# Changing an antibody Fv against a glutaredoxin domain

The target was a eukaryotic glutaredoxin domain-containing protein: MGITASRSSGPRATMALSKAQAIVDANPVAIFSKTYCPYCTRVKKLFSQLGAKAKVVELDTEEDGDEIQNALAQMTGQRTVPNVFIGGKSIGGSDSTSALHSQGKLVPQLQAVKAL

The starting antibody Fv was: VH: DVQLQESGPSLVKPSQTLSLTCSVTGDSDREDLWSWIRKFPGNRLEYMGYVFDPEFTDYNPSLKSRISITRDTSKNQYYLDLNSVTTEDTATYYCANVVKGYWGQGTLVTVSA VL: DIVLTQSPATLSVTPGNSVSLSCRASQSVSRLLHWYQQKSHESPRLLIKYGSRLNSGIPSRFRGRGRGTRFRLSINSVETEDFGMYFCQQVHGVHFTFGGGTKLEIK

The predicted pose of the binder on its target:
């Protein structure tokens, strides 16, 4: 009963984990977002201003968005949005992304995965 | 289940500050949007502003000089302060998460001398 | 701000008949439009999310459609419990404006 008592162990949870991983694997940059989240808007604007290509998934508009968000928490330890992946690796949220940019580290990472 | 409840005075005098509290109970996301809406006589709804956890706020431009929305994370409470009220601020005030559809019962506030 | 114009202002209907309510936005809101019902002395009740997605617990006689600037809410076979106010709300921008409402009343 232990793992099956977890909200992440049902058929819907397994499908959402596979879907989240597939999106992360298929896209050099993936941004998991909500349309109404101002921190998500900041991140999307930053990537747009840099001219970076990013796959944006607006979890609030997806029927399985809650399950995907739970899967992201399982994969990364972060349930909050934005949740940003570069080259299949989570770089965190808005604060982390902005910090990487101000340190001059964001653009090289984007170039390394050919998102720039 | 998330539940919201407004509390505060039902009568406020012109030029005073209207202060209301929203108490939130039940499970909620840390990255959630908590807003204040008011309904005027005649059934017009006005979106007043919101706080998005942990610290982002935004206000309806028509109210920006008079409105403040704040929070106390230890009490899971959200506050509306509306300064310099007039009789035109008479309305039913709601706290809500308008994206997820969670609403308080509403509290009628009358501004009258 | 994005202005939402609802029509008609009032709709009179006999229970059992179907109705359609309109909401027009002054600029595109994509699919980021919600529909609310508010009965007398009750809080607003979320019916439709994101243009067309039925909210949990809402009867399937409610249907939303549209995107961009033109949205409709349909109620198939109106029941007596459906009378009240209906509002559209956009969640596209930072100021989540409401339409003026449509009153659904018994004919």
């Amino acid at each position: 009963m232990g793992i099956t008592a977890s909200r992440s162990s049902g058929p819907r949870a397994t499908m959402a984990l596979s879907k989240a991983q597939a999106i992360v694997d298929a896209n050099p940059v993936a941004i998991f977002s909500k349309t109404y989240c101002p921190y998500c808007t900041r991140v999307k604007k930053l990537f747009s201003q840099l001219g970076a290509k990013a796959k944006v998934v607006e979890l609030d508009t997806e029927e399985d968005g809650d399950e995907i968000q739970n899967a992201l928490a399982q994969m990364t330890g972060q349930r909050t949005v934005p949740n940003v992946f570069i080259g299949g690796k989570s770089i965190g949220g808005s604060d982390s992304t902005s910090a990487l940019h101000s340190q001059g580290k964001l653009v090289p990472q984007l170039q390394a995965v050919k998102a720039l | 289940d998330v539940q919201l409840q407004e509390s505060g005075p039902s009568l406020v005098k012109p030029s005073q500050t209207l202060s209301l509290t929203c108490s939130v109970t039940g499970d909620s996301d840390r990255e959630d949007l908590w807003s204040w809406i008011r309904k005027f006589p005649g059934n017009r709804l006005e979106y007043m502003g919101y706080v998005f956890d942990p610290e982002f706020t935004d206000y309806n431009p028509s109210l920006k000089s008079r409105i403040s929305i704040t929070r106390d994370t230890s009490k899971n409470q959200y506050y509306l302060d509306l300064n310099s009220v007039t009789t035109e601020d008479t309305a039913t005030y709601y706290c809500a998460n308008v994206v997820k559809g969670y609403w308080g019962q509403g509290t009628l506030v009358t501004v009258s001398a | 701000d994005i202005v939402l114009t609802q029509s008609p202002a009032t709709l009179s209907v006999t229970p059992g008949n179907s109705v359609s309510l309109s909401c027009r936005a002054s600029q595109s809101v994509s699919r980021l439009l919600h529909w609310y019902q508010q009965k007398s002395h009750e809080s607003p009740r979320l019916l439709i999310k994101y243009g067309s997605r039925l909210n949990s617990g809402i009867p399937s006689r409610f249907r939303g459609r549209g995107r961009g600037t033109r949205f409709r809410l349909s109620i198939n076979s109106v029941e007596t419990e459906d009378f009240g106010m209906y509002f559209c709300q956009q969640v596209h921008g930072v100021h989540f404006t409401f339409g003026g409402g449509t009153k659904l009343e018994i004919k």

The site centred on target T35, Y36 and C37 in a loop and P38 and Y39 in the adjoining helix. It also took in an acidic stretch from D60 to E63 and a loop carrying R79, T80 and V81. The heavy chain covered Y36 to Y39 and the R79 loop, while the light chain met T35 and the acidic stretch.

All structures and binding outcomes here were computed, not measured. Residues are numbered sequentially along each chain, not by an antibody scheme. Each mutant was built on and compared with the current lead, initially the starting design.

1. The change was D to G at heavy-chain position 53, where the CDR-H2 aspartate had only grazed target Y39. Afterwards, predicted affinity was about the same, and the change was not kept. Glycine made no lasting contact, suggesting that this side chain had contributed little.

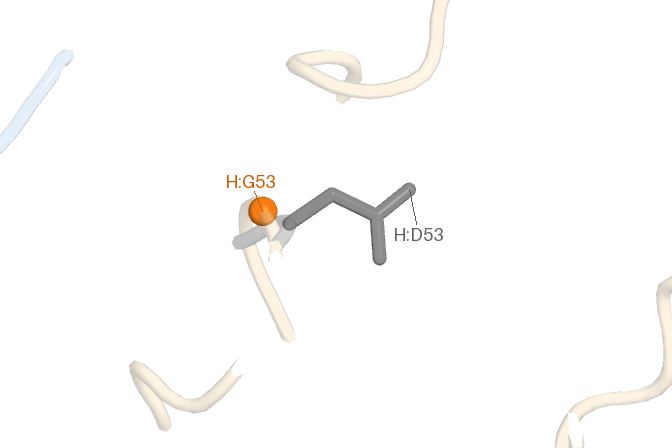
Heavy-chain D to G at position 53, with the old side chain gray and the new residue orange; target residues, blue in close-ups, are too distant to appear. These views use one predicted model apiece and draw its polar contacts as dashes; the discussion ignores those that don't recur across predictions.

2. V to Y at heavy-chain position 99 replaced a CDR-H3 valine that rested against target Y36. This was likely a major setback and was dropped. The mutant could not be placed on the target with confidence, so its contacts were unknown. The large ring may not have fitted beside Y36.

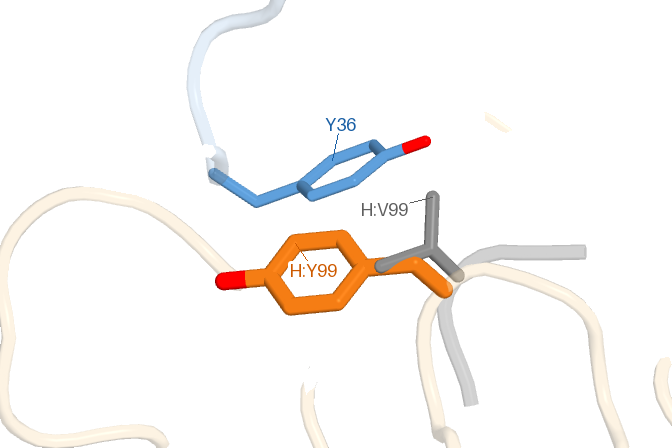
Heavy-chain V to Y at position 99, with target Y36.

3. F to R at light-chain position 96 replaced a CDR-L3 ring that brushed target Y36. Predicted affinity went up, and this mutant became the current lead. Arginine also just brushed Y36. Meanwhile, heavy-chain E31 lost its packing on target T80 and its hydrogen bond to the V81 backbone, and light-chain R53 lost its bond to the target T61 backbone. These contacts did not explain the gain.

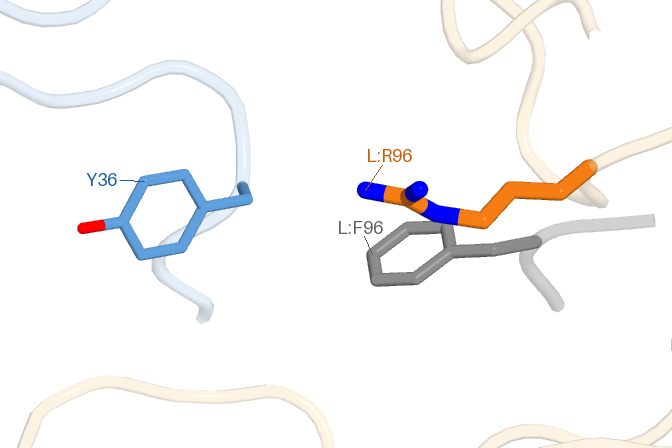
Light-chain F to R at position 96, with target Y36.

4. R to E at heavy-chain position 30 reversed the charge of a CDR-H1 residue with no stable target contact. Under this change, modelled affinity held steady, and the current lead stayed. Heavy-chain D53 now packed against target Y39, but the glutamate made no lasting contact, probably why its charge mattered little.

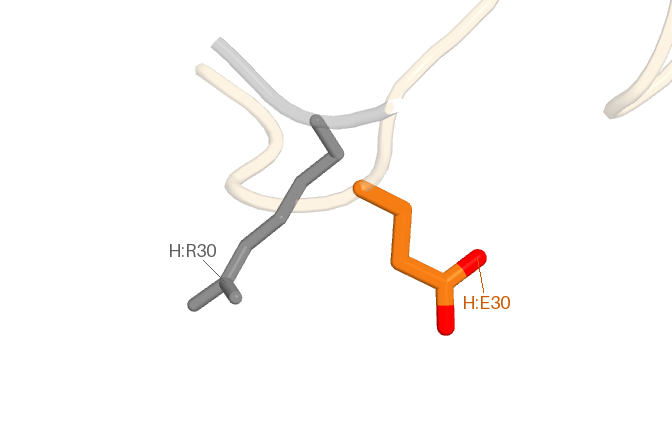
Heavy-chain R to E at position 30, with no target residue near enough to draw.

5. V to P at heavy-chain position 99 again replaced the valine lying against target Y36. After the change, computed affinity was essentially the same, so valine remained. Proline also packed against Y36, and light-chain R53 gained a hydrogen bond to the target E62 backbone. Either compact, nonpolar residue apparently suited this spot.

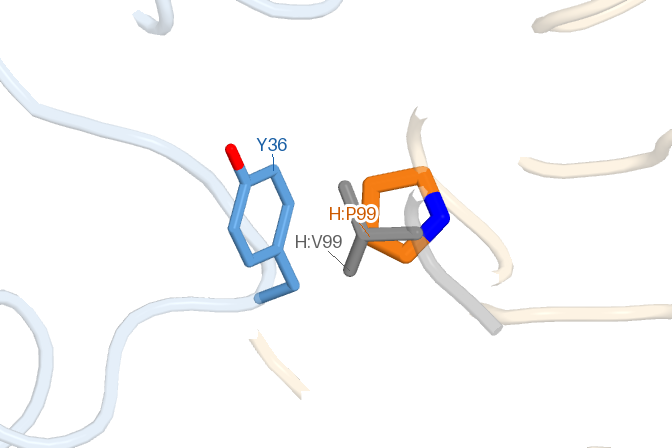
Heavy-chain V to P at position 99, with target Y36.

6. D to E at heavy-chain position 53 lengthened an aspartate that, in the current lead, hydrogen-bonded to target Y39. This was likely a wash and was not kept. Glutamate only skimmed Y39, suggesting that the bond was worth little.

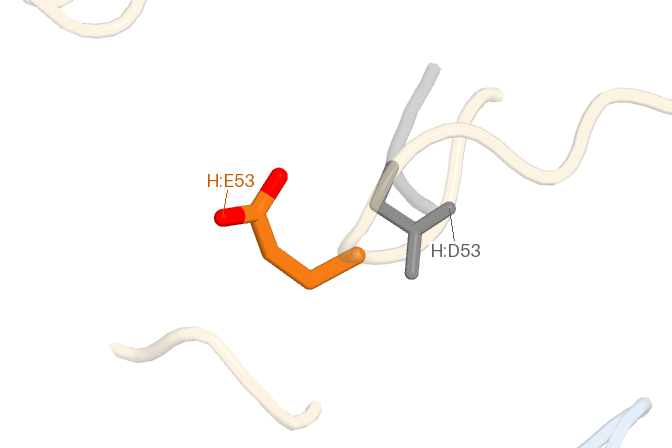
Heavy-chain D to E at position 53, with the old binder laid onto the new pose and no target residue in range.

7. This mutant combined heavy-chain E to S at position 55 and F to N at position 56 with light-chain L to D at position 32 and R to K at position 53. E55 had made no stable contact, F56 had covered target P38 and Y39, L32 had rested on target T35, and R53 had bonded to the target D60 backbone. Predicted affinity went down sharply, and all four were discarded. No reliable pose emerged. Making two hydrophobic contacts polar was a plausible cause, though no change was isolated.

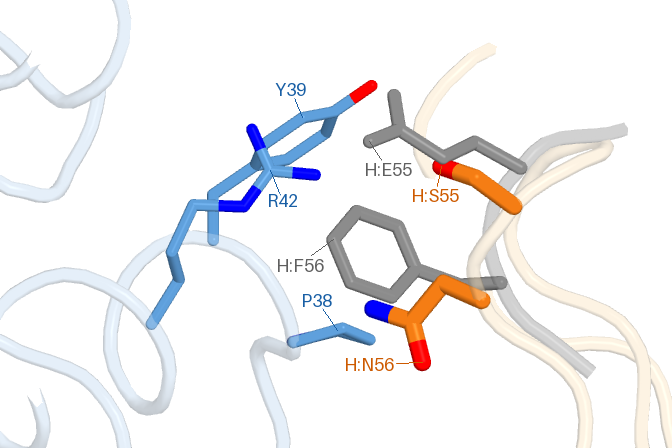
Heavy-chain F to N at position 56 and E to S at position 55, laid onto the earlier pose, with target P38, Y39 and R42.

8. Heavy-chain D to N at position 53 and F to M at position 56 came with light-chain L to A at position 32 and R to K at position 53. The old heavy-chain pair had touched target Y39, with F56 also on P38, while the light-chain pair had met target T35 and the D60 backbone, respectively. Under these changes, expected affinity fell steeply, and none was kept. Methionine still covered P38 and Y39, but alanine lost T35, asparagine only grazed Y39, and lysine scarcely reached D60 and E62. Several weakened contacts may have added up.

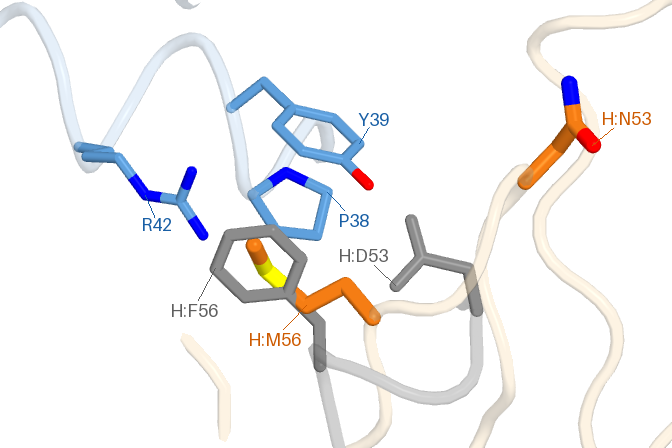
Heavy-chain F to M at position 56 and D to N at position 53, with target P38, Y39 and R42.

9. E to Q at heavy-chain position 31 neutralized a glutamate that by now only brushed target K34, Y36 and V81. After this change, predicted affinity was higher, and the mutant became the current lead. Glutamine packed against target T80 and V81 and hydrogen-bonded to the V81 backbone, while light-chain R53 regained its bond to the target T61 backbone. An amide can donate as well as accept hydrogen bonds and costs less to bury than a charge, which probably suited this loop.

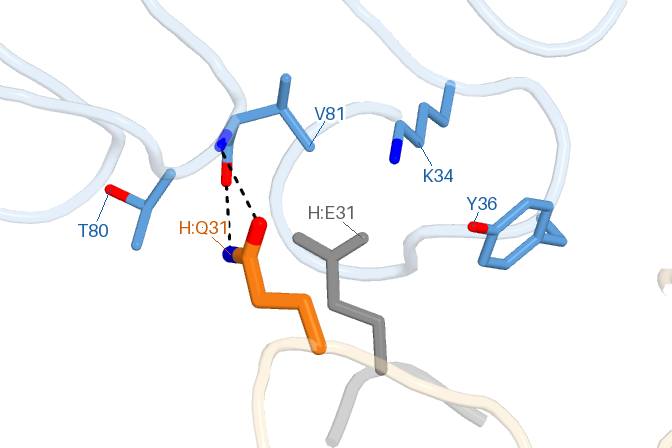
Heavy-chain E to Q at position 31, with target K34, Y36, T80 and V81.

10. Heavy-chain D to E at position 29 was paired with V to P at position 99. D29, initially salt-bridged to target R79, had no steady partner in the current lead, and V99 lay against target Y36. The pair was likely a wash and was set aside. Glutamate merely grazed target K34 and proline preserved the Y36 contact, so the interface seemed little altered.

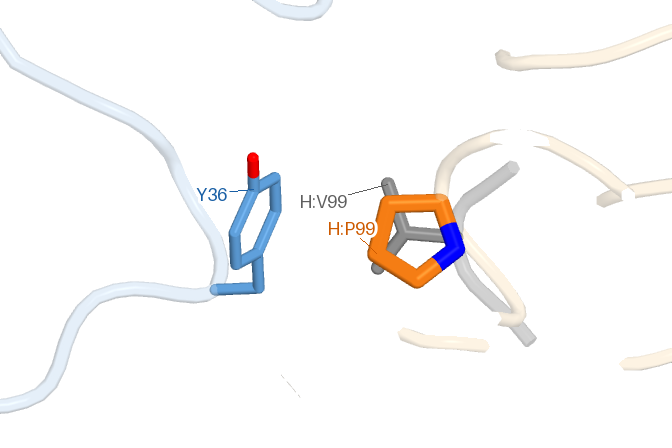
Heavy-chain V to P at position 99, beside target Y36.

11. F to Y at heavy-chain position 52 added a hydroxyl to the ring spanning target Y36, C37, P38 and Y39. Predicted affinity stayed about the same, and phenylalanine remained. Tyrosine covered the same residues, although light-chain R53 stopped packing against target E63. The shared ring appeared to do the work.

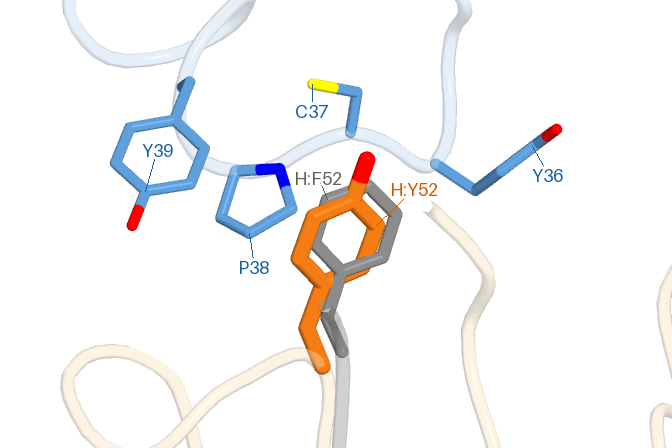
Heavy-chain F to Y at position 52, with target Y36, C37, P38 and Y39.

12. Heavy-chain D to E at position 29 came with L to I at position 33. The aspartate had lacked a stable contact, and the leucine had leaned on target Y36. Under these changes, modelled affinity went up, and both entered the current lead. E29 formed a salt bridge with target R79, and I33 kept the Y36 contact. The longer acid may have helped, but it had made no such bridge in mutant 10, so isoleucine perhaps repositioned the loop. Neither could be credited alone.

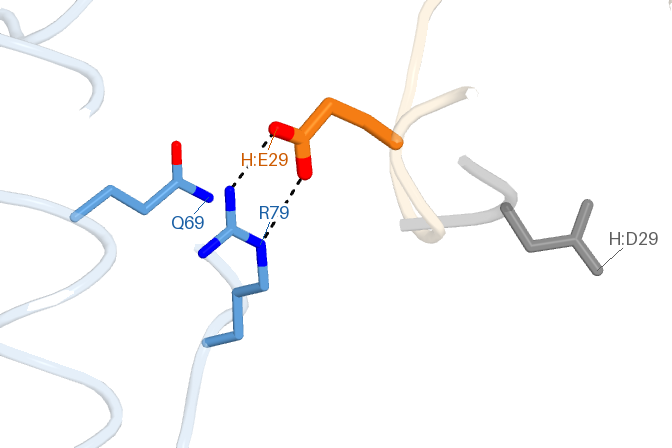
Heavy-chain D to E at position 29, with target Q69 and R79 and the old binder laid onto the new pose.

13. Heavy-chain F to W at position 52, P to D at position 54 and F to V at position 56 joined light-chain Y to S at position 50. The heavy-chain trio had together covered target Y36 to Y39, while Y50 had hydrogen-bonded to target D60 and packed against D60 and T61. Afterwards, computed affinity was far lower, and the current lead stood. Tryptophan and valine kept their predecessors' partners, but aspartate and serine held none. Those losses were plausible causes, though their effects could not be separated.

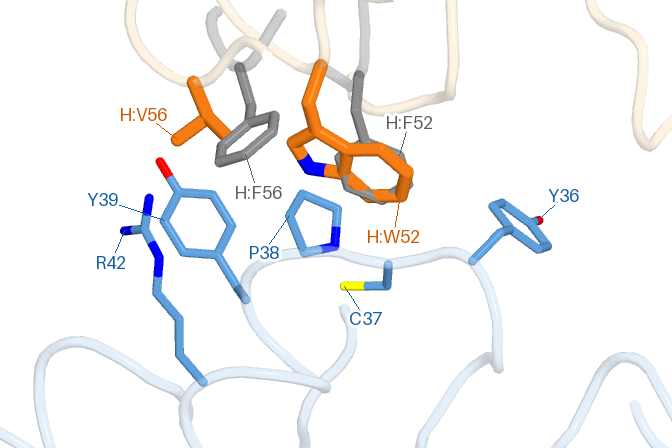
Heavy-chain F to W at position 52 and F to V at position 56, with target Y36 to Y39 and R42.

14. V to P at heavy-chain position 99 was tried alone on the current lead, where valine still touched target Y36. It was likely a wash and was not adopted. Proline again met Y36, apparently standing in for valine.

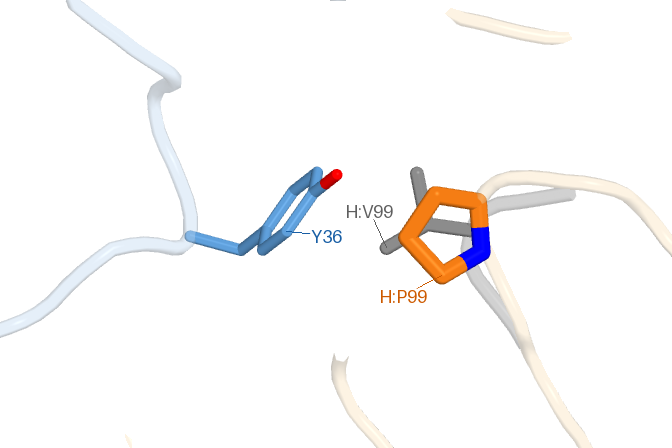
Heavy-chain V to P at position 99, next to target Y36.

15. Y to K at light-chain position 50 replaced the CDR-L2 tyrosine that lay on target D60 and T61 and bonded to both the side chain and backbone of D60. Predicted affinity went down markedly, so tyrosine stayed. Lysine made only a hydrogen bond to the target E62 backbone. Even beside acidic residues, a positive charge seemingly could not replace the ring and its hydroxyl.

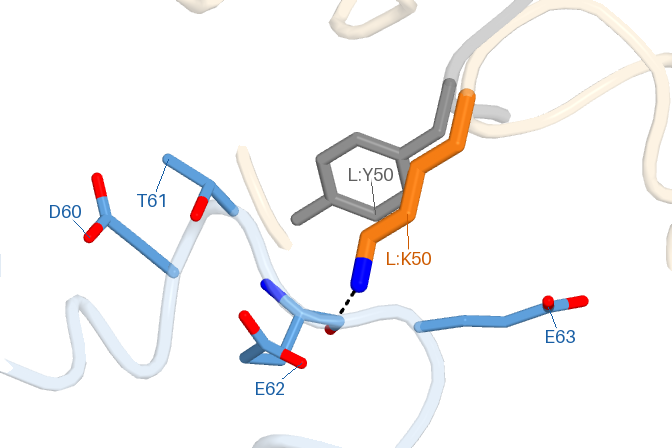
Light-chain Y to K at position 50, with target D60 to E63 and the old binder laid onto the new pose.

16. Heavy-chain R to E at position 30 and V to P at position 99 accompanied light-chain S to R at position 52 and H to T at position 95. Of the old residues, only V99 had a steady partner, target Y36. Under these changes, expected affinity rose, and all four entered the current lead. E30 now packed against target T80, P99 kept Y36, and neither light-chain residue made a lasting contact. The T80 contact may have helped, but each heavy-chain change had been neutral alone, leaving the source of the gain uncertain.

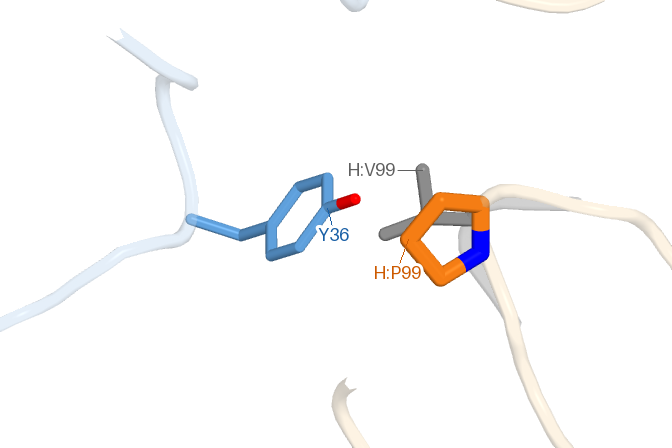
Heavy-chain V to P at position 99, shown with target Y36.

17. The heavy chain received E to G at position 30, I to F at position 33, F to M at position 52 and E to H at position 55. E30 had touched target T80, I33 had met Y36, F52 had spanned Y36 to Y39, and E55 had grazed Y39. After these changes, predicted affinity was much lower, and none was kept. F33 retained Y36, but methionine lost P38 and Y39, glycine only brushed K34, and histidine had no stable partner. Heavy-chain Q31 also lost its T80 packing and V81 bond, and light-chain R53 its D60 bond. New contacts, including a salt bridge from heavy-chain K100 to target D66, apparently could not offset these combined losses.

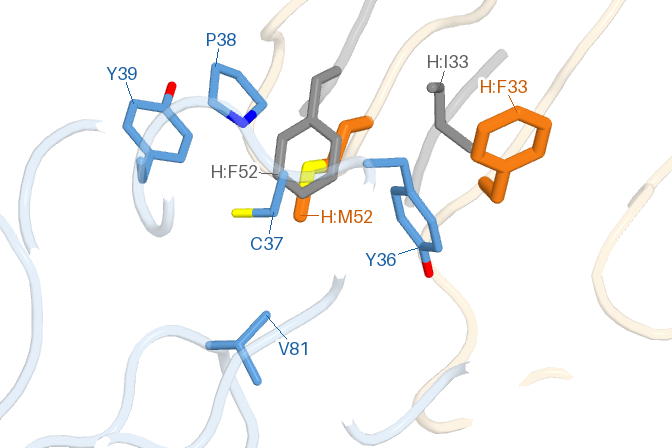
Heavy-chain F to M at position 52 and I to F at position 33, with target Y36 to Y39 and V81.

The best design was mutant 16, predicted to bind far better than the start, with a confidently modelled interface. It carried heavy-chain E29, E30, Q31, I33 and P99 and light-chain R52, T95 and R96.

Its sequence was: VH: DVQLQESGPSLVKPSQTLSLTCSVTGDSEEQDIWSWIRKFPGNRLEYMGYVFDPEFTDYNPSLKSRISITRDTSKNQYYLDLNSVTTEDTATYYCANVPKGYWGQGTLVTVSA VL: DIVLTQSPATLSVTPGNSVSLSCRASQSVSRLLHWYQQKSHESPRLLIKYGRRLNSGIPSRFRGRGRGTRFRLSINSVETEDFGMYFCQQVHGVTRTFGGGTKLEIK

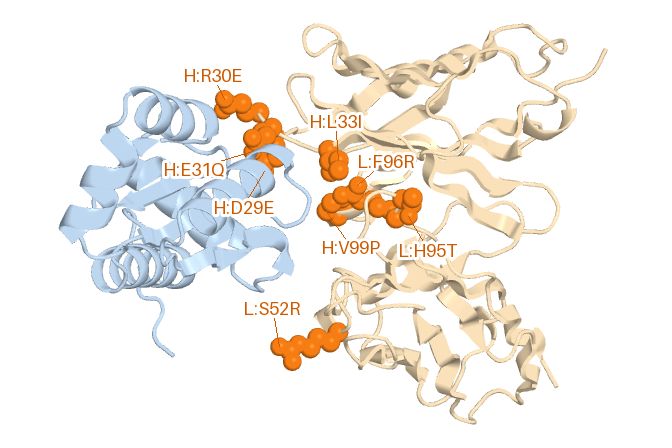
The final complex, with the target pale blue, the binder pale orange and side chains that differ from the start as orange spheres.

The predictions favored a hydrophobic cover for target Y36 to Y39: phenylalanine or tyrosine at heavy-chain position 52, supported by P54 and F56, with an aliphatic residue at position 33 and a compact valine or proline at position 99. At the target's R79 to V81 loop, they favored a neutral amide at heavy-chain position 31, joined in the best design by E29 pairing with R79 and E30 resting on T80. On the light chain, they favored Y50 against target D60 and T61, with L32 on T35 and R53 along the acidic stretch, although those last two were only changed in groups. Light-chain R96 was also favored, for unclear reasons. The clearest things to avoid were a bulky ring at heavy-chain position 99, loss of light-chain Y50, and combinations that stripped nonpolar packing from target T35, P38 and Y39.